A minibinder against glycine cleavage system H protein

The starting design was a helical minibinder of 63 residues, set with its third and fourth helices against strands and loops of the glycine cleavage system H protein from Planctomycetota.

Target sequence: MMVDADARYSKSHEWVKKQDGNVFLVGLSGYAVEQLGKIVYIKLPAVGKELSRDEPFGIIESVKSTVELSAPLCGKIVAVNAAIGDNPAMLGKDAYGAGWLIRVEAADLAEPDTMMDADAYREFLQAEG

Starting binder sequence: SSEELERLFEYLESDSPELAEKAREEARSLEGLLGFVFIHAEKMAPGFHREMVKAVREAIANQ

In silico complex, binder last:
Amino acid sequence: MMVDADARYSKSHEWVKKQDGNVFLVGLSGYAVEQLGKIVYIKLPAVGKELSRDEPFGIIESVKSTVELSAPLCGKIVAVNAAIGDNPAMLGKDAYGAGWLIRVEAADLAEPDTMMDADAYREFLQAEG
Amino acid sequence: SSEELERLFEYLESDSPELAEKAREEARSLEGLLGFVFIHAEKMAPGFHREMVKAVREAIANQ
């Protein structure tokens, strides 16, 4: 799945999905995962880390390249996907589900509204390609 | 290159026999070896893991 209809997207290809309350699930888009190829290692930060928008928060290593993950919104990390560290290939199999990376307690619930929706992201990908 | 990768692995065997043995047991492919290097990077000499990453990625690209 290249683009999930229910997600919001950053220009660096991170997605967010609203969870309960002020918590958002964060991951890397299916398009970006496709471009990386086979993923061999993912490094994520500790729970409790405070993020500013666009702040680096992790690294993904593939057979051909390294990608730095940038925070799509401000907030505090409240969960990290332990399963993805043990099995990085899951990111390539299910980028929008089991491939989630972190959960963030948002500083501003409205901040994701400034991000691209699925249609805007599809247009963004066409302009970039 | 294959030759560069062999040299780096010989160094690893000399410098850290335990990691070299673990690599032989766990890394059944070049992709597996690449993941192994990232996982154990902090246990390797500074700069060495970057040379391994480069060599393994080049080997994968030449398959």
């Amino acid at each position: 799945m290249m683009v999930d209809a229910d997600a919001r997207y950053s220009k660096s290809h991170e997605w967010v999905k609203k969870q309960d309350g002020n918590v958002f699930l964060v991951g890397l888009s299916g398009y970006a995962v496709e471009q990386l190829g086979k993923i061999v290692y993912i490094k994520l930060p500790a729970v409790g880390k405070e993020l500013s928008r666009d702040e680096p928060f992790g690294i993904i290593e593939s057979v051909k390249s390294t990608v730095e993950l940038s925070a799509p919104l401000c907030g505090k990390i409240v969960a990290v996907n332990a399963a993805i560290g043990d099995n990085p290939a899951m990111l390539g199999k299910d980028a929008y589900g089991a491939g989630w990376l972190i959960r963030v307690e948002a500083a501003d619930l409205a901040e994701p509204d400034t991000m691209m929706d699925a249609d805007a992201y599809r247009e963004f990908l066409q302009a970039e390609g | 290159s294959s030759e560069e990768l062999e040299r780096l692995f010989e160094y690893l065997e000399s410098d850290s026999p335990e990691l070299a043995e673990k690599a032989r047991e766990e890394a059944r492919s070049l992709e597996g070896l690449l993941g192994f290097v990232f996982i154990h990077a902090e246990k390797m000499a500074p700069g060495f893991h970057r040379e391994m990453v480069k060599a393994v990625r080049e080997a994968i690209a030449n398959q």

From helix 3, the binder's Glu31, Leu34, Phe38 and Ile39 covered a patch formed by target Lys38, Val40, Tyr41, Glu61 and Val63. From helix 4, binder Arg57 engaged the target stretch from Glu61 to Thr66, while binder Ile60 met target Val63. All structures were predicted, and each outcome came from comparing computed interfaces, with nothing measured. Every mutant was built on the best design so far, called the template.

The first mutant changed binder glutamate 13 to alanine in helix 1 and serine 29 to threonine in a loop. Neither original residue had a lasting contact with the target. The mutant ranked lower, and its position on the target became uncertain. The contacts did not explain this.

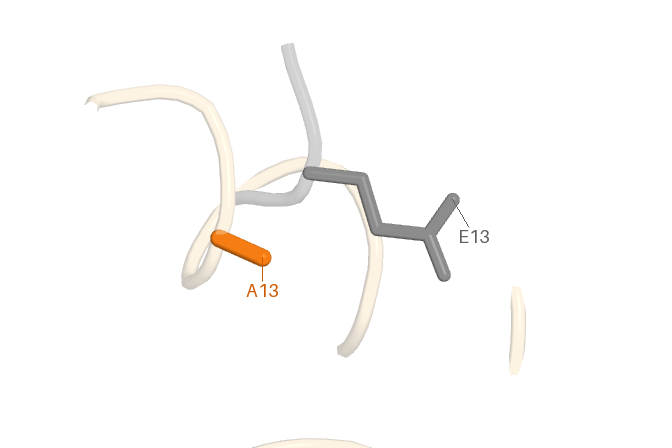
Glutamate 13 to alanine, overlaid on the template's pose, with the old side chain gray and the new one orange; target residues, blue in other close-ups, are too distant to appear. Here and below, any dashes link polar atoms that lie close in one sampled model; the text follows the consensus of the predictions, so the two can differ.

Next, binder glutamate 31 went to lysine and leucine 34 to phenylalanine. Glu31 had formed a salt bridge with target Lys38 and touched Val63, while Leu34 had rested against target Val40 and Val63. The calculation strongly disfavored the pair and gave no reliable placement. Lysine may have repelled target Lys38, and the ring may have crowded the valines.

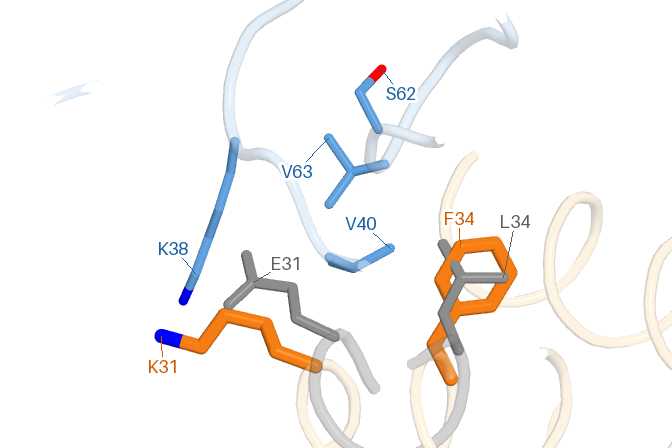
Glutamate 31 to lysine and leucine 34 to phenylalanine, overlaid on the template's pose beside target Lys38, Val40 and Val63.

Binder leucine 34 to isoleucine was combined with glycine 35 to methionine. The leucine had contacted both target valines, whereas the glycine only grazed Val40. The modelled interface deteriorated sharply, leaving no dependable arrangement. Isoleucine branches close to the backbone and may have fitted this helical site poorly, although its effect was not separated from the methionine's.

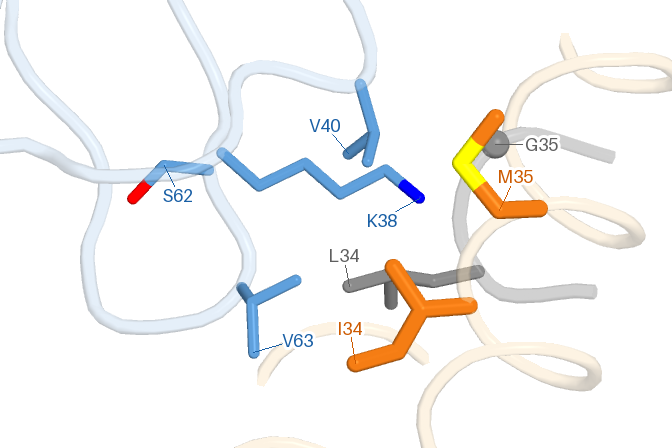
Leucine 34 to isoleucine and glycine 35 to methionine, with target Lys38, Val40 and Val63.

Another mutant changed binder glutamate 31 to leucine and leucine 34 to phenylalanine, at the positions facing target Lys38, Val40 and Val63. It ranked far lower and could not be placed with confidence. No positive charge was introduced this time, so repulsion alone could not account for both mutants at these positions. The missing salt bridge and the bulkier residue 34 were the shared suspects.

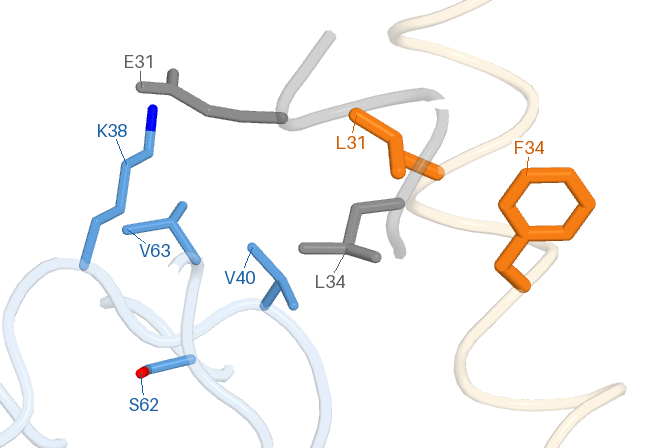
Glutamate 31 to leucine and leucine 34 to phenylalanine, overlaid on the template's pose near target Lys38, Val40 and Val63.

Binder leucine 34 to methionine came with isoleucine 60 to asparagine. Both original side chains had touched target Val63, and the leucine also reached Val40. This mutant was heavily disfavored, with its docking unresolved. A flexible chain and a polar amide plausibly made a poorer cover for the nonpolar valines.

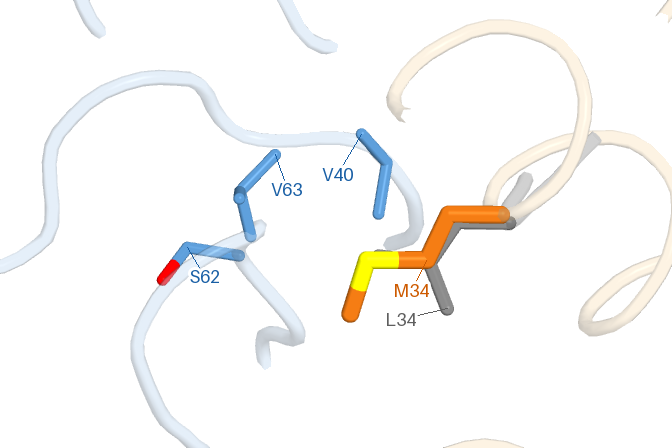
Leucine 34 to methionine, with target Val40, Ser62 and Val63.

Binder glutamate 31, the partner of target Lys38, was then changed to valine, and arginine 57 to tyrosine. The arginine had made a salt bridge with target Glu61, hydrogen bonded to Thr66 and the backbone of Ser62 and Ser65, and lain along Val63, Lys64 and Ser65. The mutant ranked far below the template, and no trustworthy complex emerged. Neither replacement could form a salt bridge, and tyrosine probably could not reproduce arginine's fan of hydrogen bonds.

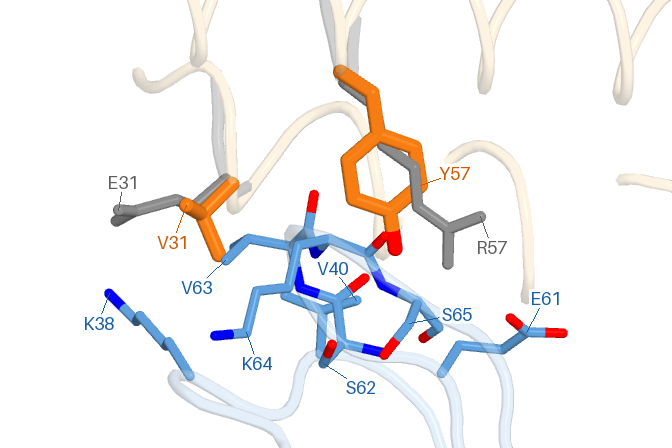
Arginine 57 to tyrosine and glutamate 31 to valine, overlaid on the template's pose with target Lys38, Val40 and Glu61 through Ser65.

Binder glycine 35 to methionine was paired with isoleucine 39 to tryptophan. The glycine had scarcely reached target Val40, and the isoleucine had leaned on target Tyr41. The modelled interface improved, and this mutant became the template. Met35 now lay against target Val40, while Trp39 kept the Tyr41 contact. The larger side chains may have buried more nonpolar surface, and replacing glycine may have steadied the helix, but neither substitution could be credited alone.

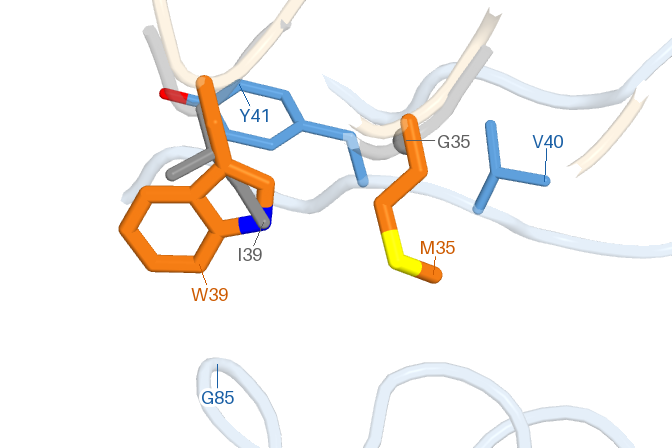
Isoleucine 39 to tryptophan and glycine 35 to methionine, with target Val40, Tyr41 and Gly85.

On this template, binder leucine 34 went to methionine and phenylalanine 38 to serine. The leucine had met the two target valines, and the ring had spanned target Val40, Tyr41 and Glu61. The calculation strongly disfavored the result and left its placement uncertain. Serine was probably too small to cover that surface, though Met34 may also have contributed.

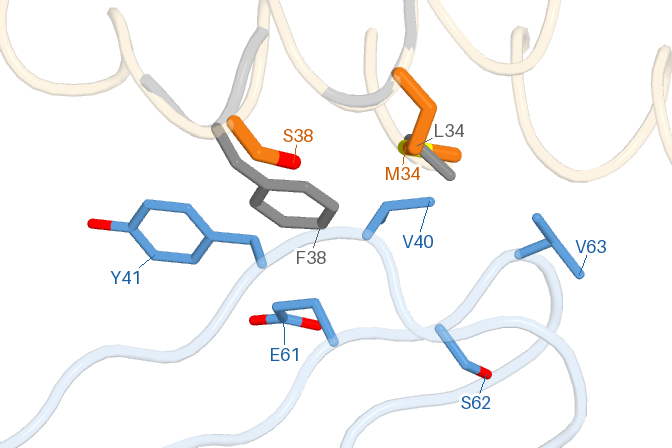
Phenylalanine 38 to serine and leucine 34 to methionine, overlaid on the template's pose with target Val40, Tyr41, Glu61 and Val63.

Binder leucine 34 to glutamate and arginine 57 to methionine altered both the contact with the target valines and the polar network around target Glu61. A large deterioration followed, and no new contacts could be trusted. The likely problem was a double mismatch, with a charge facing nonpolar side chains and a nonpolar chain facing hydrogen bond acceptors.

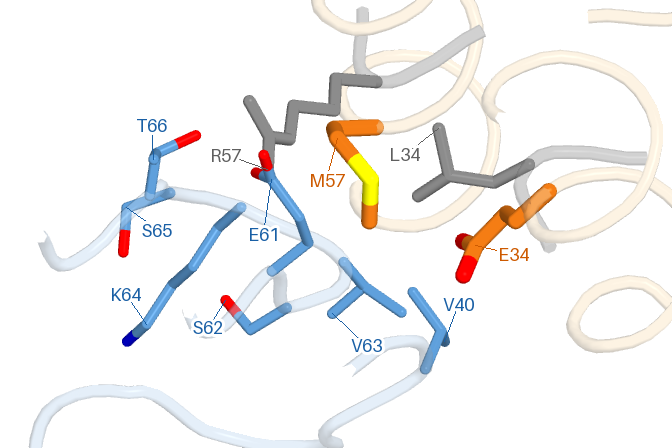
Arginine 57 to methionine and leucine 34 to glutamate, overlaid on the template's pose with target Val40 and Glu61 through Thr66.

Binder phenylalanine 38 to histidine was tried with arginine 57 to tryptophan. Both old residues had contacted target Glu61, one through its ring and the other through a salt bridge. The mutant ranked much lower and had no well-defined position. Histidine offered less nonpolar surface, and the rigid, neutral tryptophan was presumably a poor match for the target's acid and backbone oxygens.

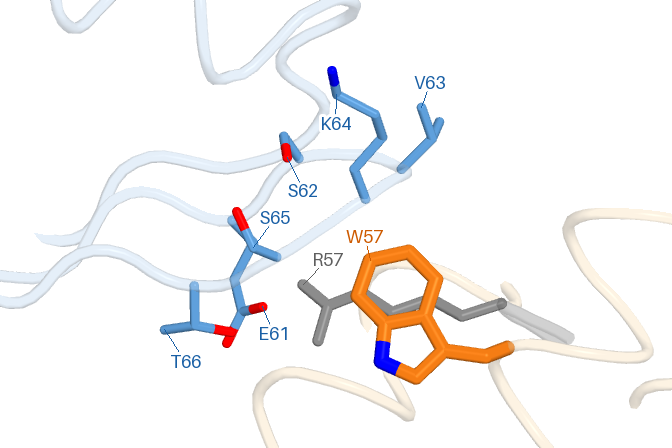
Arginine 57 to tryptophan, with target Glu61 through Thr66.

The next mutant changed binder glutamate 13 to alanine, away from the interface, and methionine 35 to arginine, against target Val40. It was favored by the calculation, and both substitutions were carried forward. Arg35 retained the Val40 contact, reached target Pro88 and hydrogen bonded to the backbone of target Val40 and Gly85. Ala13 made no steady contact. Arginine's nonpolar stem and hydrogen bonding tip offered the likelier explanation, although that substitution was never tested alone.

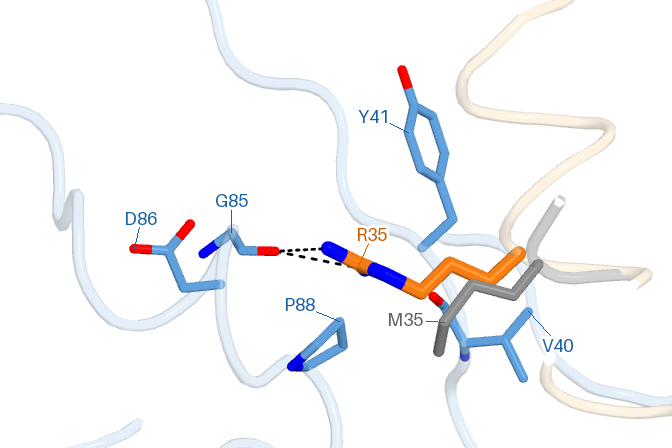
Methionine 35 to arginine, with target Val40, Tyr41, Gly85, Asp86 and Pro88.

Binder tryptophan 39 to lysine was then combined with valine 56 to leucine in helix 4. The tryptophan had rested on target Tyr41, and the valine had no regular target partner. This mutant ranked higher and became the template. Lys39 only brushed Tyr41, and Leu56 still lacked a stable target contact. The contacts left the gain unexplained, but a large ring at binder position 39 appeared dispensable.

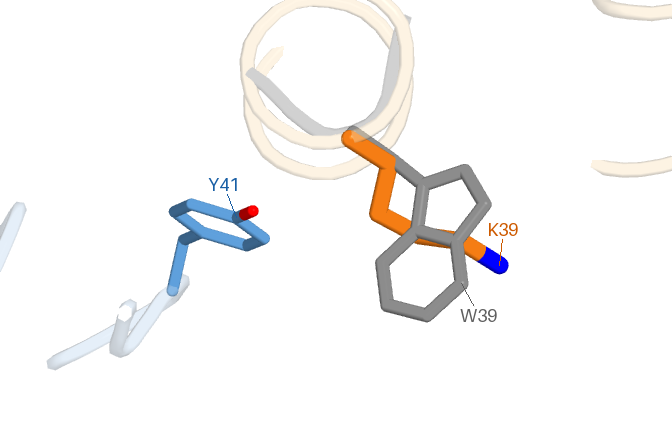
Tryptophan 39 to lysine, with target Tyr41.

Binder glutamate 31 to leucine and phenylalanine 38 to serine replaced the partner of target Lys38 and the ring over target Val40, Tyr41 and Glu61. The modelled interface deteriorated greatly. Leu31 still touched Lys38 but lost the salt bridge and the Val63 contact. Ser38 touched Tyr41 and hydrogen bonded to Glu61 but no longer reached Val40, and binder Arg35 lost its contact with target Pro88. The new hydrogen bond apparently could not repay these losses.

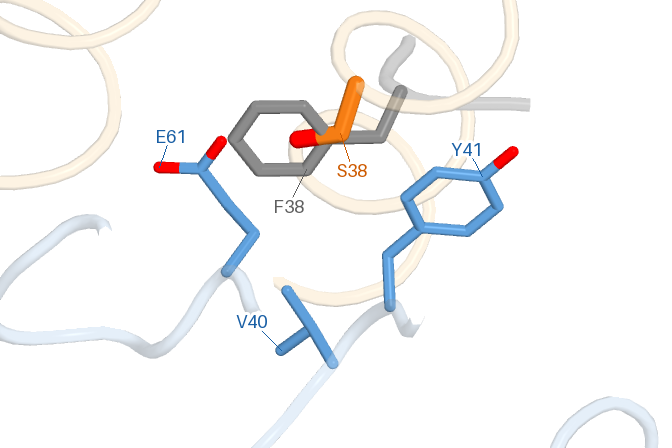
Phenylalanine 38 to serine, with target Val40, Tyr41 and Glu61.

Binder glutamate 31 to aspartate came with leucine 34 to glutamate. In this template, Glu31 touched target Lys38 and Val63, while Leu34 rested on target Val40 alone. The pair was strongly disfavored, with no credible docking. Aspartate kept the charge but may have lacked the reach, and a carboxylate beside the valine was probably costly to bury.

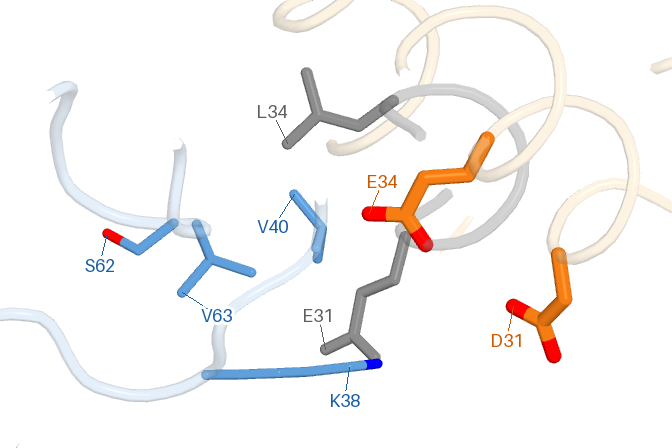
Leucine 34 to glutamate and glutamate 31 to aspartate, with target Lys38, Val40 and Val63.

In the binder's helix 4, arginine 57 went to tryptophan and isoleucine 60 to methionine. The arginine had engaged target Glu61 through Thr66, and the isoleucine target Val63. The mutant fell far down the ranking, and its orientation was uncertain. Since methionine preserved nonpolar character, loss of the arginine network seemed the likelier cause.

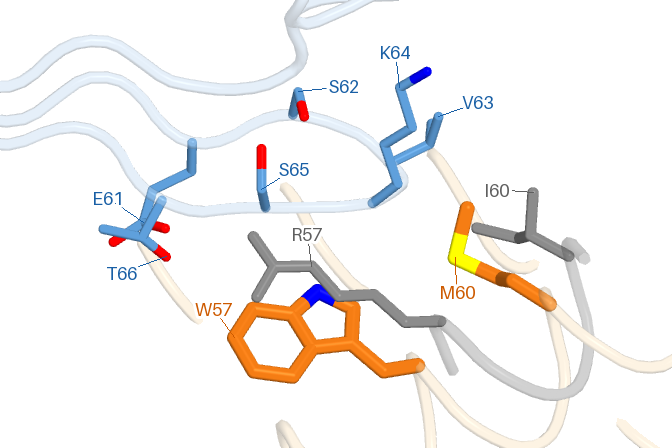
Arginine 57 to tryptophan and isoleucine 60 to methionine, with target Glu61 through Thr66.

Binder phenylalanine 38 to asparagine was joined by lysine 39 to asparagine. The ring had covered target Val40, Tyr41 and Glu61, whereas the lysine hardly met Tyr41. The calculation disfavored this mutant by a wide margin and could not settle its position. A small amide was probably no substitute for the ring's broad face, and asparagines may also have weakened the helix.

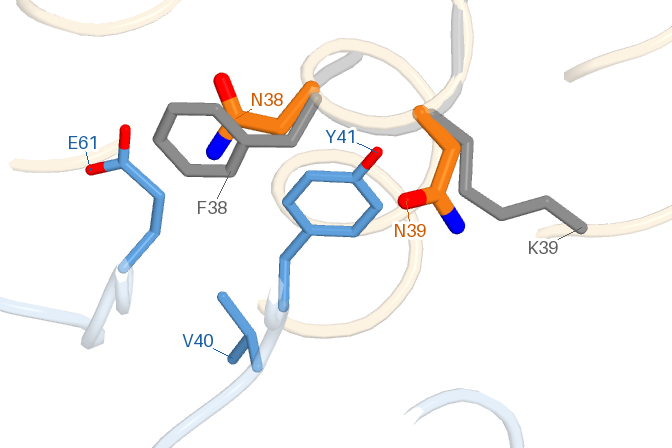
Phenylalanine 38 to asparagine and lysine 39 to asparagine, overlaid on the template's pose with target Val40, Tyr41 and Glu61.

Binder glutamate 31 to serine and phenylalanine 38 to tyrosine again changed the residues facing target Lys38 and the patch around target Tyr41. The modelled interface deteriorated severely, leaving no reliable contacts to read. Keeping an aromatic ring was not enough in this pairing, perhaps because the salt bridge was gone or because the added hydroxyl did not fit.

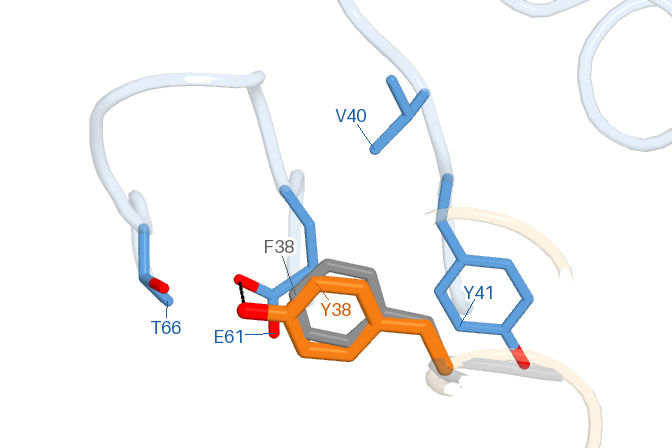
Phenylalanine 38 to tyrosine, with target Val40, Tyr41, Glu61 and Thr66.

Binder arginine 35 to isoleucine was combined with arginine 57 to histidine. Both arginines had hydrogen bonded to the target backbone, the former at Val40 and Gly85 and the latter at Ser62 and Ser65. The mutant ranked far lower and found no convincing placement. Isoleucine's side chain cannot donate hydrogen bonds, and histidine was probably too short and too weakly charged to replace arginine beside target Glu61.

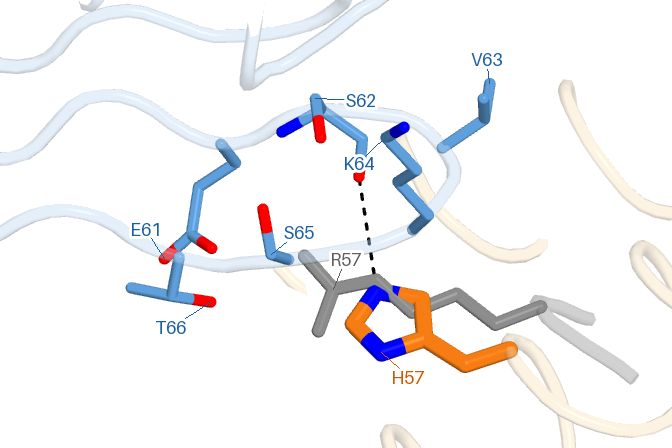
Arginine 57 to histidine, with target Glu61 through Thr66.

The best design overall carried glutamate 13 to alanine, glycine 35 to arginine, isoleucine 39 to lysine and valine 56 to leucine. It ranked far higher than the starting design, and its interface was predicted with confidence.

Final binder sequence: SSEELERLFEYLASDSPELAEKAREEARSLEGLLRFVFKHAEKMAPGFHREMVKALREAIANQ

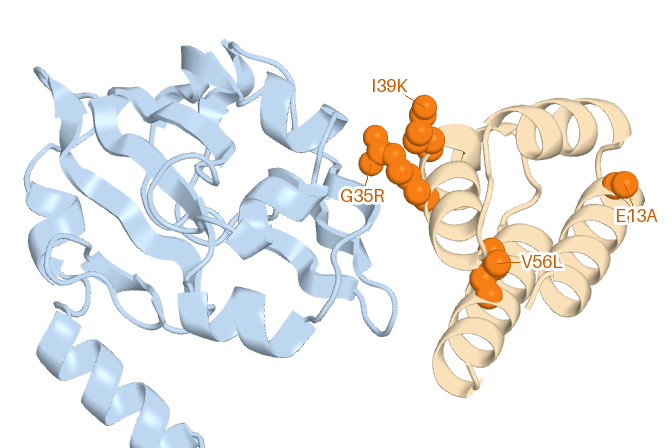
The whole final complex, with the target pale blue, the binder pale orange and the side chains that differ from the start as orange spheres.

Against this target, the predictions favored a nonpolar center flanked by long, charged side chains. In the center, binder Leu34 and Phe38 covered target Val40, Phe38 also met target Tyr41 and Glu61, and binder Ile60 covered target Val63. Around them, binder Glu31 paired with target Lys38, and binder Arg57 joined target Glu61 and the neighboring backbone. Arginine also appeared to suit binder position 35, where it could lie against target Val40 and reach backbone oxygens, while position 39 accepted quite different side chains.

The predictions argued against removing either salt bridge, shrinking the ring at binder position 38, or placing polar groups against the target valines. Every mutant that altered binder position 31, 34, 38, 57 or 60 ranked far lower, even when one of its substitutions was conservative. Because substitutions always came in pairs, the case for preserving those residues was firmer for the group than for any single member.